# Side-chain replacements in a minibinder for RusA

The target is the crossover junction endodeoxyribonuclease RusA.

Target sequence: MAVLIPIEQIAEAAERAKVLSLPYPISTNRYWRTFRNRQIVSKEAVVYKARVAAIAAENGIKPTDKAVSLTVQLIPKANKDGSASKVCLDLDNCLKVCLDALQGVAYANDKQVRRIIAEYGSEPVAGGGLVVKVEELE

Starting binder sequence: SLYPLFSLHIGGYNVEALIDINDEIHIDIDGRVYRLVYDERERVFKLLDKNGRVAFVPKVVIDKDGERMLLVENREQ

Computed backbone of the complex, before any changes:
Amino acid sequence: MAVLIPIEQIAEAAERAKVLSLPYPISTNRYWRTFRNRQIVSKEAVVYKARVAAIAAENGIKPTDKAVSLTVQLIPKANKDGSASKVCLDLDNCLKVCLDALQGVAYANDKQVRRIIAEYGSEPVAGGGLVVKVEELE
Amino acid sequence: SLYPLFSLHIGGYNVEALIDINDEIHIDIDGRVYRLVYDERERVFKLLDKNGRVAFVPKVVIDKDGERMLLVENREQ
Repeated sequence: MAVLIPIEQIAEAAERAKVLSLPYPISTNRYWRTFRNRQIVSKEAVVYKARVAAIAAENGIKPTDKAVSLTVQLIPKANKDGSASKVCLDLDNCLKVCLDALQGVAYANDKQVRRIIAEYGSEPVAGGGLVVKVEELE
Repeated sequence: SLYPLFSLHIGGYNVEALIDINDEIHIDIDGRVYRLVYDERERVFKLLDKNGRVAFVPKVVIDKDGERMLLVENREQ
């Protein structure tokens, strides 16, 4: 076998297709709390967003002013036997948290998000996770 | 999960470049998937198999346009 792999083309394609591996999201009722008929951002939500921002910075993600497509996988938590936990956030719950946590990190305003693809991941991991790919639309 | 970057047909082989959730690159050569890593201690690229063992240590070659290419050869004597 003699195969030539174009590493420069791979590096360019990888830069455009960066994927963020984020912590398992907290639920919407823990992210936003009701206080005297107002919704406020919880302390847990501030911590979660700070972790998201740190991971994004480590991966070179900066806010864009362009329209974006968002691909989201909610990775189930693993039980001790390696099977997927039966307790998992709904995808819509996950998306509300994901969209808010990425605001000011991957984009300035979530109205920039023109397409969302969301699914559960097939392979659980300890503690679960949230995998996000942000792609600019031309 | 692995996300496709692009595919090539080279010298009778189907090659697909993919990226995982940790931004690590994988190369699929005719259905066998390897993880592409750079060993900073040895300063060489390596292709690792599913078990994390070194399957290939490709040579860096320069194409006619000055771009780096990795030459993957299946020989170890």

All structures and outcomes here are predicted by a model rather than measured, and real binding may differ.

## Round 1: N74M

N74M, in the binder's C-terminal loop, leaves computed binding essentially unchanged. A polar amide becomes a flexible hydrophobic side chain, but neither version is placed reliably on the target, so contacts cannot be compared. The starting design remains the incumbent, the best design so far.

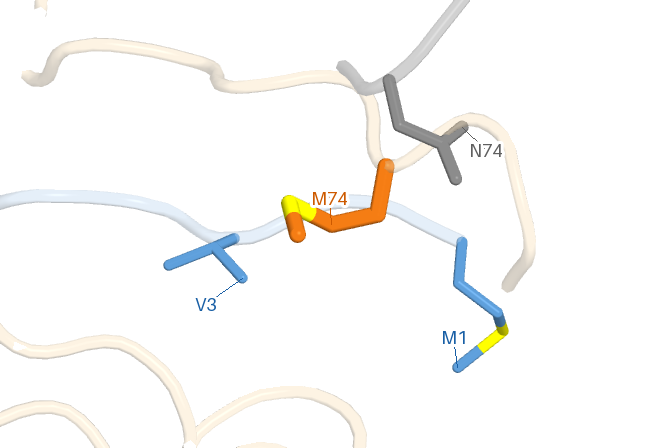
N74M near target M1 and V3, with the old binder laid onto the new pose, the old side chain gray, the new one orange and target residues blue. These views use one predicted model apiece and draw its polar contacts as dashes; some don't hold up in repeat predictions, and the text doesn't count them.

## Round 2: V61M

With V61M in its sixth strand, the design is neither a better nor a poorer predicted binder. Methionine reaches farther than valine, yet the binder's position is uncertain with either. Valine stays.

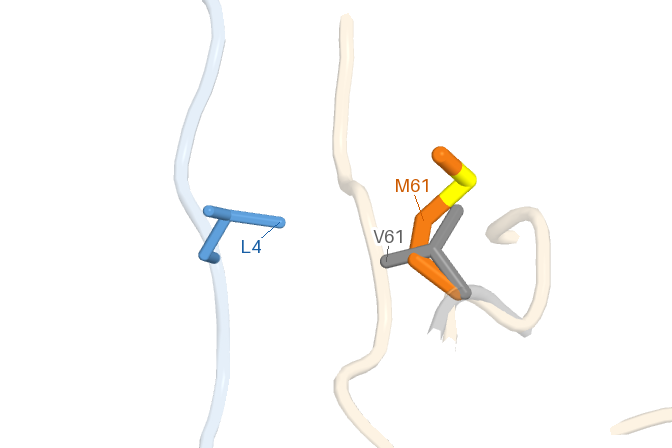
V61M and target L4, with the old binder overlaid on the new pose.

## Round 3: Y13F

Y13F, in the binder's second strand, makes little difference to computed binding. The replacement removes a hydroxyl and keeps the aromatic ring. No dependable pose emerges, and the incumbent stands.

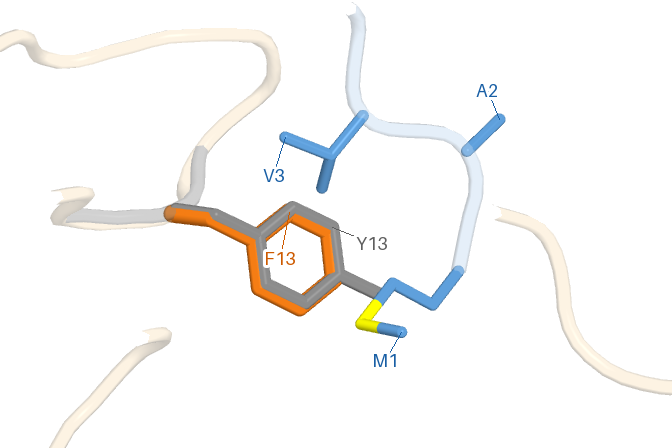
Y13F beside target M1, A2 and V3, with the old binder superimposed on the new pose.

## Round 4: R68I

The binder's seventh strand takes R68I, and computed binding holds level. A long, positively charged side chain becomes a branched hydrocarbon. Because both complexes are uncertain, this says little about what the position prefers, and arginine is retained.

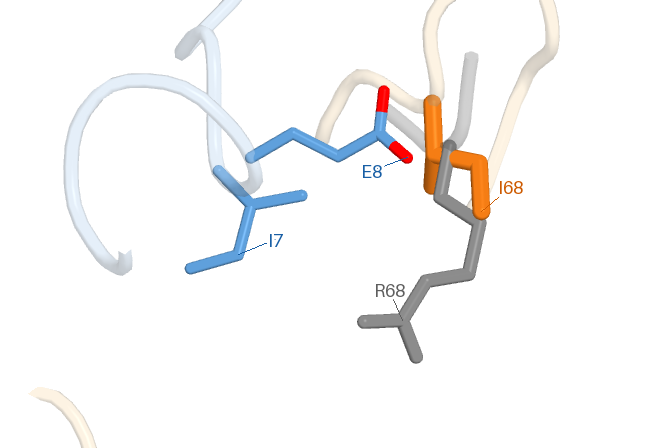
R68I shown with target I7 and E8.

## Round 5: S1Q and V72I

S1Q at the binder's N-terminus and V72I in its seventh strand together leave computed binding where it was. Both enlarge a side chain while preserving its character, polar in the first case and hydrophobic in the second. The binder's placement remains unresolved, and neither is kept.

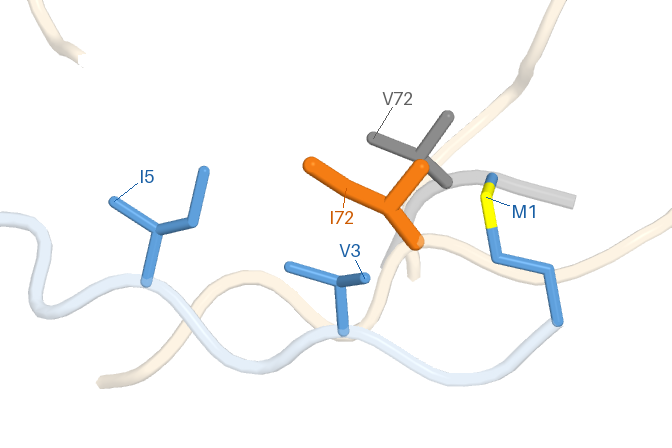
V72I shown with target M1, V3 and I5.

## Round 6: Y13I

Y13I gives a predicted binder on a par with the incumbent. Isoleucine generally suits a strand, but exchanging this second-strand ring for a branched side chain yields no trustworthy interface. Tyrosine stays.

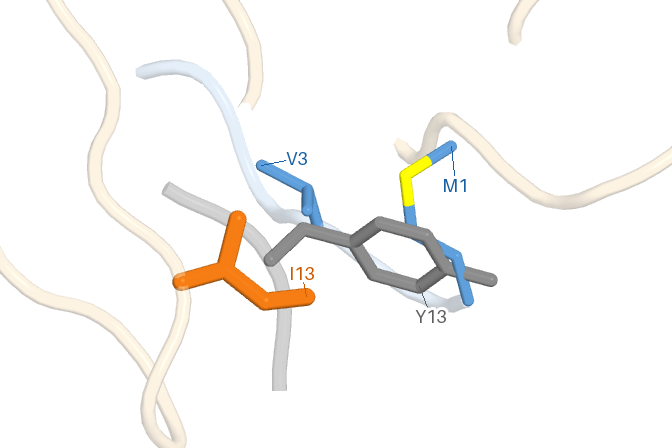
Y13I alongside target M1 and V3.

## Round 7: S1N and N74L

After S1N and N74L, in loops at opposite ends of the binder chain, computed binding goes neither up nor down appreciably. One end gains an amide and the other trades its amide for a hydrocarbon. The pose is still too doubtful to interpret, and the pair is set aside.

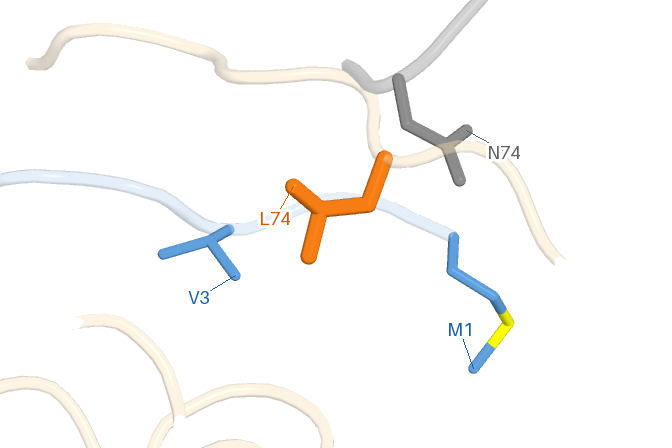
N74L near target M1 and V3, with the old binder laid over the new pose.

## Round 8: F6W and N74V

Combining F6W in the binder's first strand with N74V in its C-terminal loop has no clear effect on computed binding. The larger ring and the small hydrophobic side chain offer more nonpolar surface, but the model still cannot settle on an arrangement. Neither is carried forward.

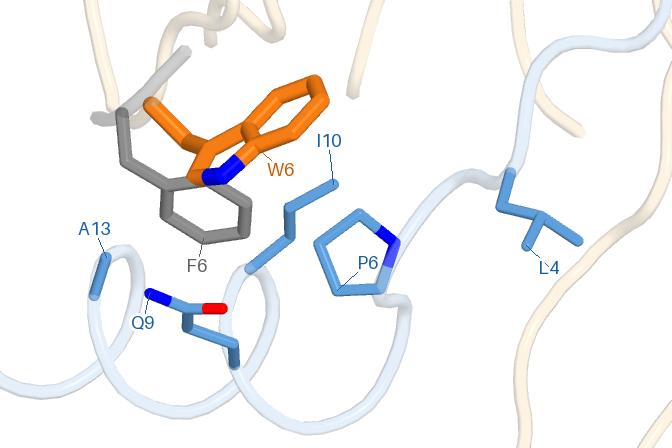
F6W among target L4, P6, Q9, I10 and A13.

## Round 9: N74I

N74I leaves the design a comparable predicted binder. Like methionine, leucine and valine at this loop position, isoleucine brings no reliable pose, which suggests that hydrophobicity here is insufficient to anchor the starting design. Asparagine remains.

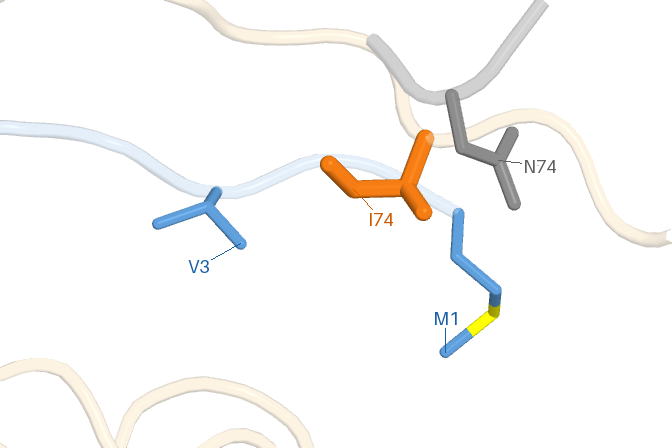
N74I next to target M1 and V3.

## Round 10: V72I

When V72I is made alone, computed binding is steady, as it is alongside S1Q. The extra carbon in the binder's seventh strand leaves the docking uncertain. The starting design is still the incumbent.

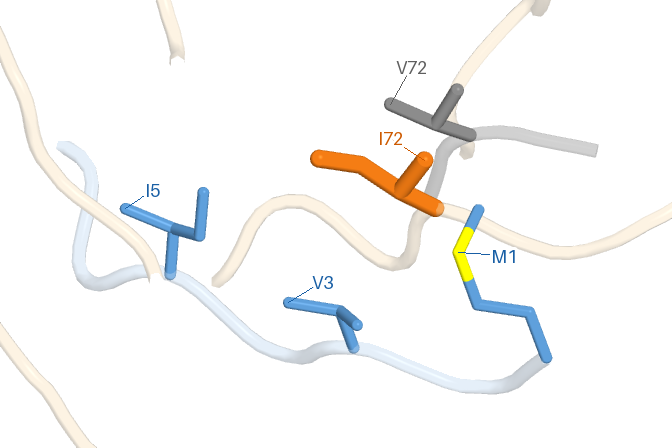
V72I with target M1, V3 and I5 in view.

## Round 11: Y3F

With Y3F in the binder's first strand, computed binding goes up sharply, and this variant becomes the incumbent. The tyrosine version has no reliable placement, whereas binder F3 rests against target V19, T71, Q73, V131 and K133, all on strands.

The two valines, the threonine methyl group and the carbon stems of glutamine and lysine can provide a largely nonpolar bed for a ring. Phenylalanine differs from tyrosine only in lacking a hydroxyl, so a plausible inference is that this group would be crowded here, or buried without a good hydrogen-bond partner.

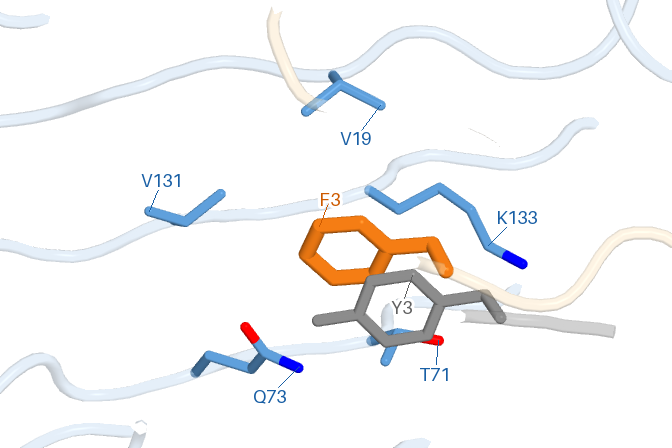
Y3F with target V19, T71, Q73, V131 and K133.

## Round 12: R68H

R68H, in the binder's seventh strand, produces no appreciable shift in computed binding. Arginine lies against target I7 and E8 and forms a salt bridge with E8. Histidine touches both, hydrogen-bonds to E8 through its side chain and backbone, and makes a backbone-to-backbone hydrogen bond with target I7. Elsewhere, binder L5 loses target A14 and binder A17 loses target I10.

The hydrogen bonds may compensate for the missing salt bridge. With no net gain, the incumbent keeps arginine.

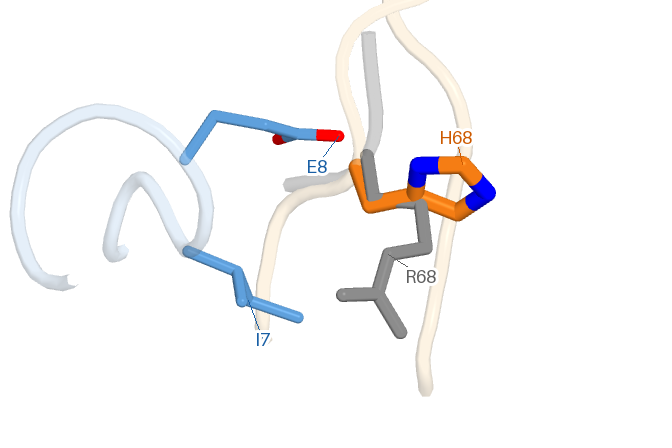
R68H beside target I7 and E8.

## Round 13: R68F

R68F makes the design a poorer predicted binder and is dropped. Phenylalanine still touches target E8, but gives up arginine's salt bridge to it and the contact with target I7.

Since histidine is tolerated, a ring as such is probably not the problem. More likely, the target's glutamate favors a neighbor with a positive charge or a hydrogen-bond donor. The unchanged result for R68I does not test this idea, because that design has no defined interface to lose.

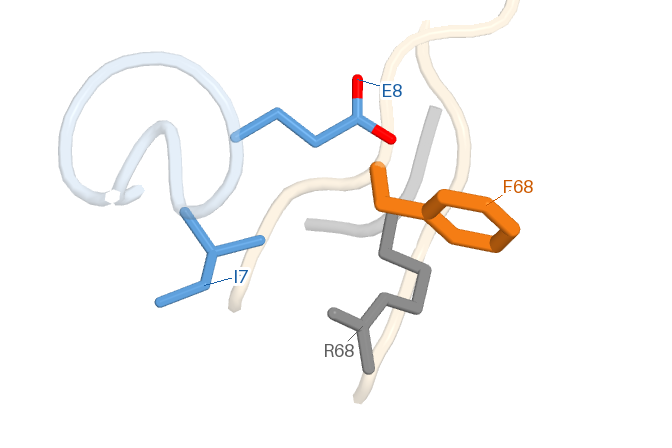
R68F next to target I7 and E8.

## Round 14: I25F

I25F, in the binder's third strand, sends computed binding down. Isoleucine contacts I10 on the target's helix, while phenylalanine keeps that contact and also reaches target A14.

The contacts alone do not explain the decline. The rigid ring may fit less comfortably against the helix, or the strand may prefer a beta-branched residue. Touching more of the target does not guarantee a better prediction, and isoleucine stays.

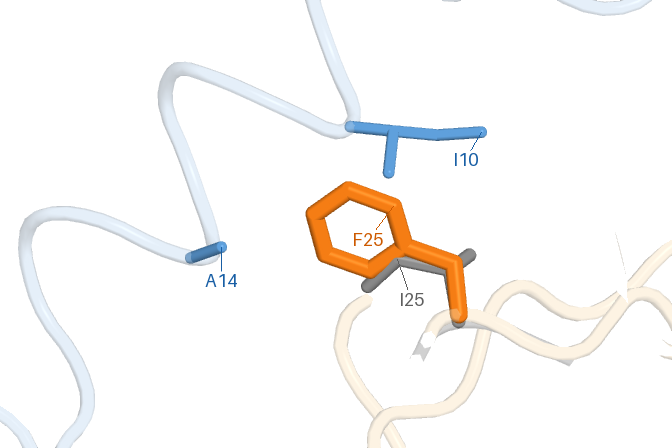
I25F shown with target I10 and A14.

## Round 15: D23N

D23N, also in the binder's third strand, gives a far better predicted binder and the new incumbent. Aspartate has no consistent contact with the target. Asparagine sits against target K18 and V19 and hydrogen-bonds to the backbone of V19.

The two side chains are similar in size, but the amide can donate a hydrogen bond to a backbone carbonyl, which a carboxylate cannot. It is also easier to bury beside a valine. These differences probably account for the gain, even though a nearby lysine might seem to invite a negative charge.

The wider interface shifts too. Binder I19 picks up target V19 and binder I27 picks up target I10, while binder L5, F6 and A17 lose contact with target A14, P6 and I10, respectively.

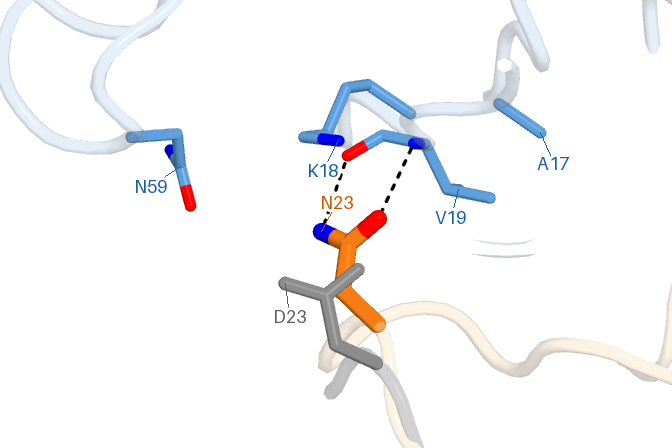
D23N with target A17, K18, V19 and N59.

## Round 16: L71H

Following L71H in the binder's seventh strand, computed binding stays roughly level. Leucine and histidine both lean on target L4, so this contact appears to tolerate a more polar side chain. Binder I29 and N74 gain contact with target M1, and binder V72 with target V3, without any evident benefit. The incumbent retains leucine.

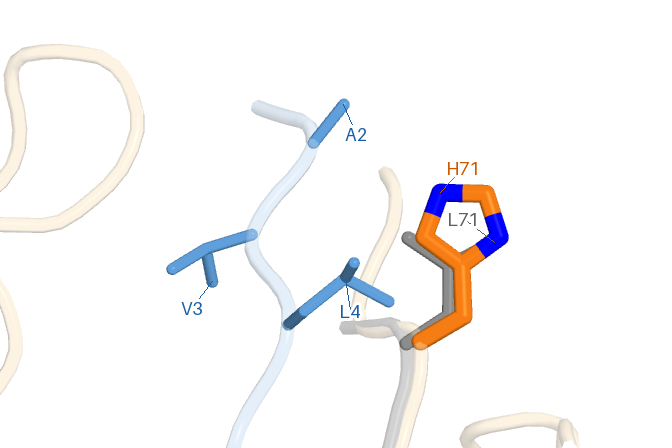
L71H alongside target A2, V3 and L4.

## Round 17: F3M and I21F

F3M in the binder's first strand is paired with I21F in a loop, and computed binding goes down. Methionine keeps all of phenylalanine's target neighbors and adds V132. At binder position 21, isoleucine's contact with target V19 gives way to phenylalanine's with target S21. Binder S1 gains target V131, but binder N23 no longer rests against target V19, and binder I27 leaves target I10.

A flexible chain may fill the site less well than a flat ring, or looser packing around target V19 may be the cost. Neither replacement is tested alone, so the cause stays open. Both are discarded.

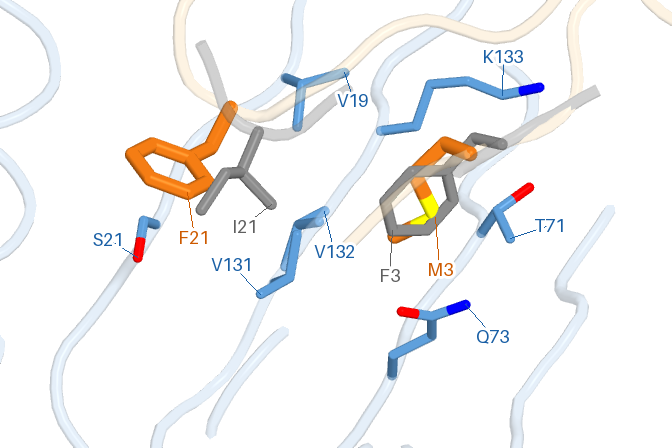
F3M and I21F with target V19, S21, T71, Q73, V131, V132 and K133.

## Round 18: A17V and R75P

A17V in the binder's second strand and R75P in its C-terminal loop make a better predicted binder, and both enter the incumbent. Alanine only grazes target I10, whereas valine makes full contact. Arginine has no lasting partner on the target, and proline just brushes target M1, A2 and V3.

Binder I10 gains target V3, binder V60 gains target I7, and binder R68 adds a backbone-to-backbone hydrogen bond with that same I7. Binder I27, F56 and V72 lose their packing against target I10, M1 and I5, respectively. Valine may fill a small hydrophobic gap and proline may stiffen the tail, but their contributions cannot be separated.

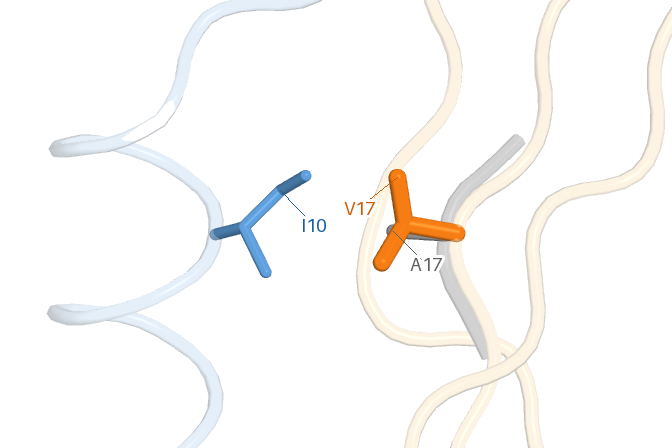
A17V beside target I10.

## Round 19: F3E and L8P

With F3E and L8P, both in the binder's first strand, computed binding goes down steeply. Glutamate abandons the ring's contacts with target V19, T71, Q73 and V131 and only skims K133. Proline, like leucine, touches target P6. The hydrogen bonds from binder S1 to target Q73 and from the backbone of binder P4 to target K133 disappear. Binder I10 trades target V3 for L4, while binder F6 and Y13 gain target P6 and A2, respectively.

A carboxylate probably suits the nonpolar patch poorly despite the neighboring lysine, and proline, lacking a backbone NH, may disrupt the strand. Either or both could cause the decline, and the incumbent stands.

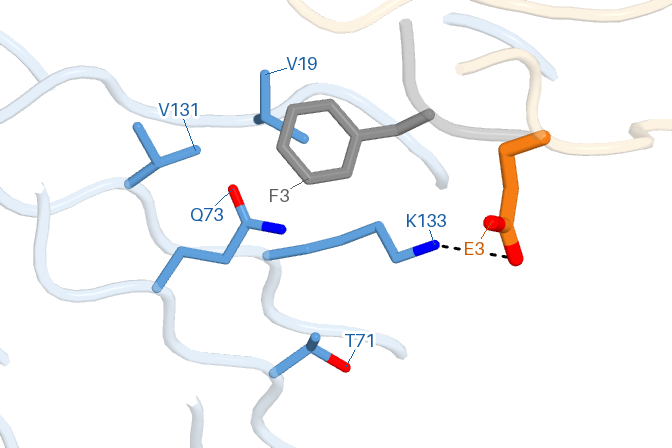
F3E with target V19, T71, Q73, V131 and K133.

## The resulting design and what the target favors

The best design overall comes from round 18. It carries Y3F, A17V, D23N and R75P, has a confidently modelled interface, and is a far better predicted binder than the start.

Final binder sequence: SLFPLFSLHIGGYNVEVLIDINNEIHIDIDGRVYRLVYDERERVFKLLDKNGRVAFVPKVVIDKDGERMLLVENPEQ

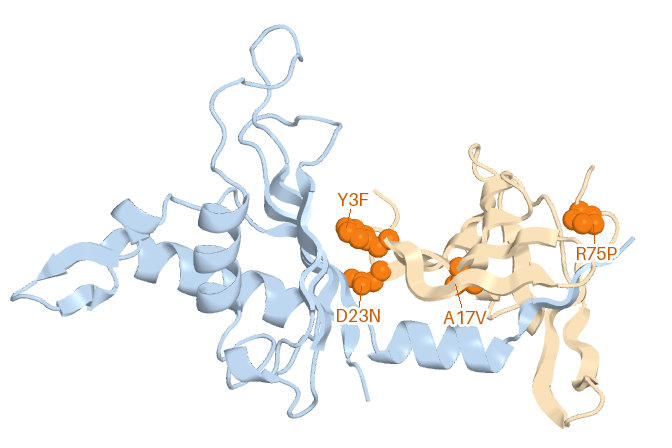
The whole final complex, with the target pale blue, the binder pale orange and side chains that differ from the start as orange spheres.

The predictions most clearly favor two features around target V19, each supported by a single replacement. One is phenylalanine at binder position 3, a ring without a hydroxyl on the patch formed by target V19, T71, Q73, V131 and K133. The other is asparagine at binder position 23, a neutral amide that bonds to the target's backbone. Binder I19 and I21 add aliphatic contacts to the same valine.

Along the target's N-terminal segment, the modelled interface relies on main-chain pairing, with binder R68, L70, V72 and N74 bonded to target I7, I5, V3 and M1, respectively. Binder position 68 also favors a polar partner for target E8, either arginine or histidine, while position 71 accepts leucine or histidine.

Against the target's helix, the favored design presents hydrophobic side chains: binder L5 and F6 by target A13, and binder F6, V17 and I25 by target I10. Valine at binder position 17 is supported only in combination with proline at 75.

The predictions argue against tyrosine at binder position 3, aspartate at 23, and phenylalanine at 25 or 68, as well as the pairs F3M with I21F and F3E with L8P. Overall, they favor closely fitted nonpolar side chains and well-matched hydrogen bonding over added bulk.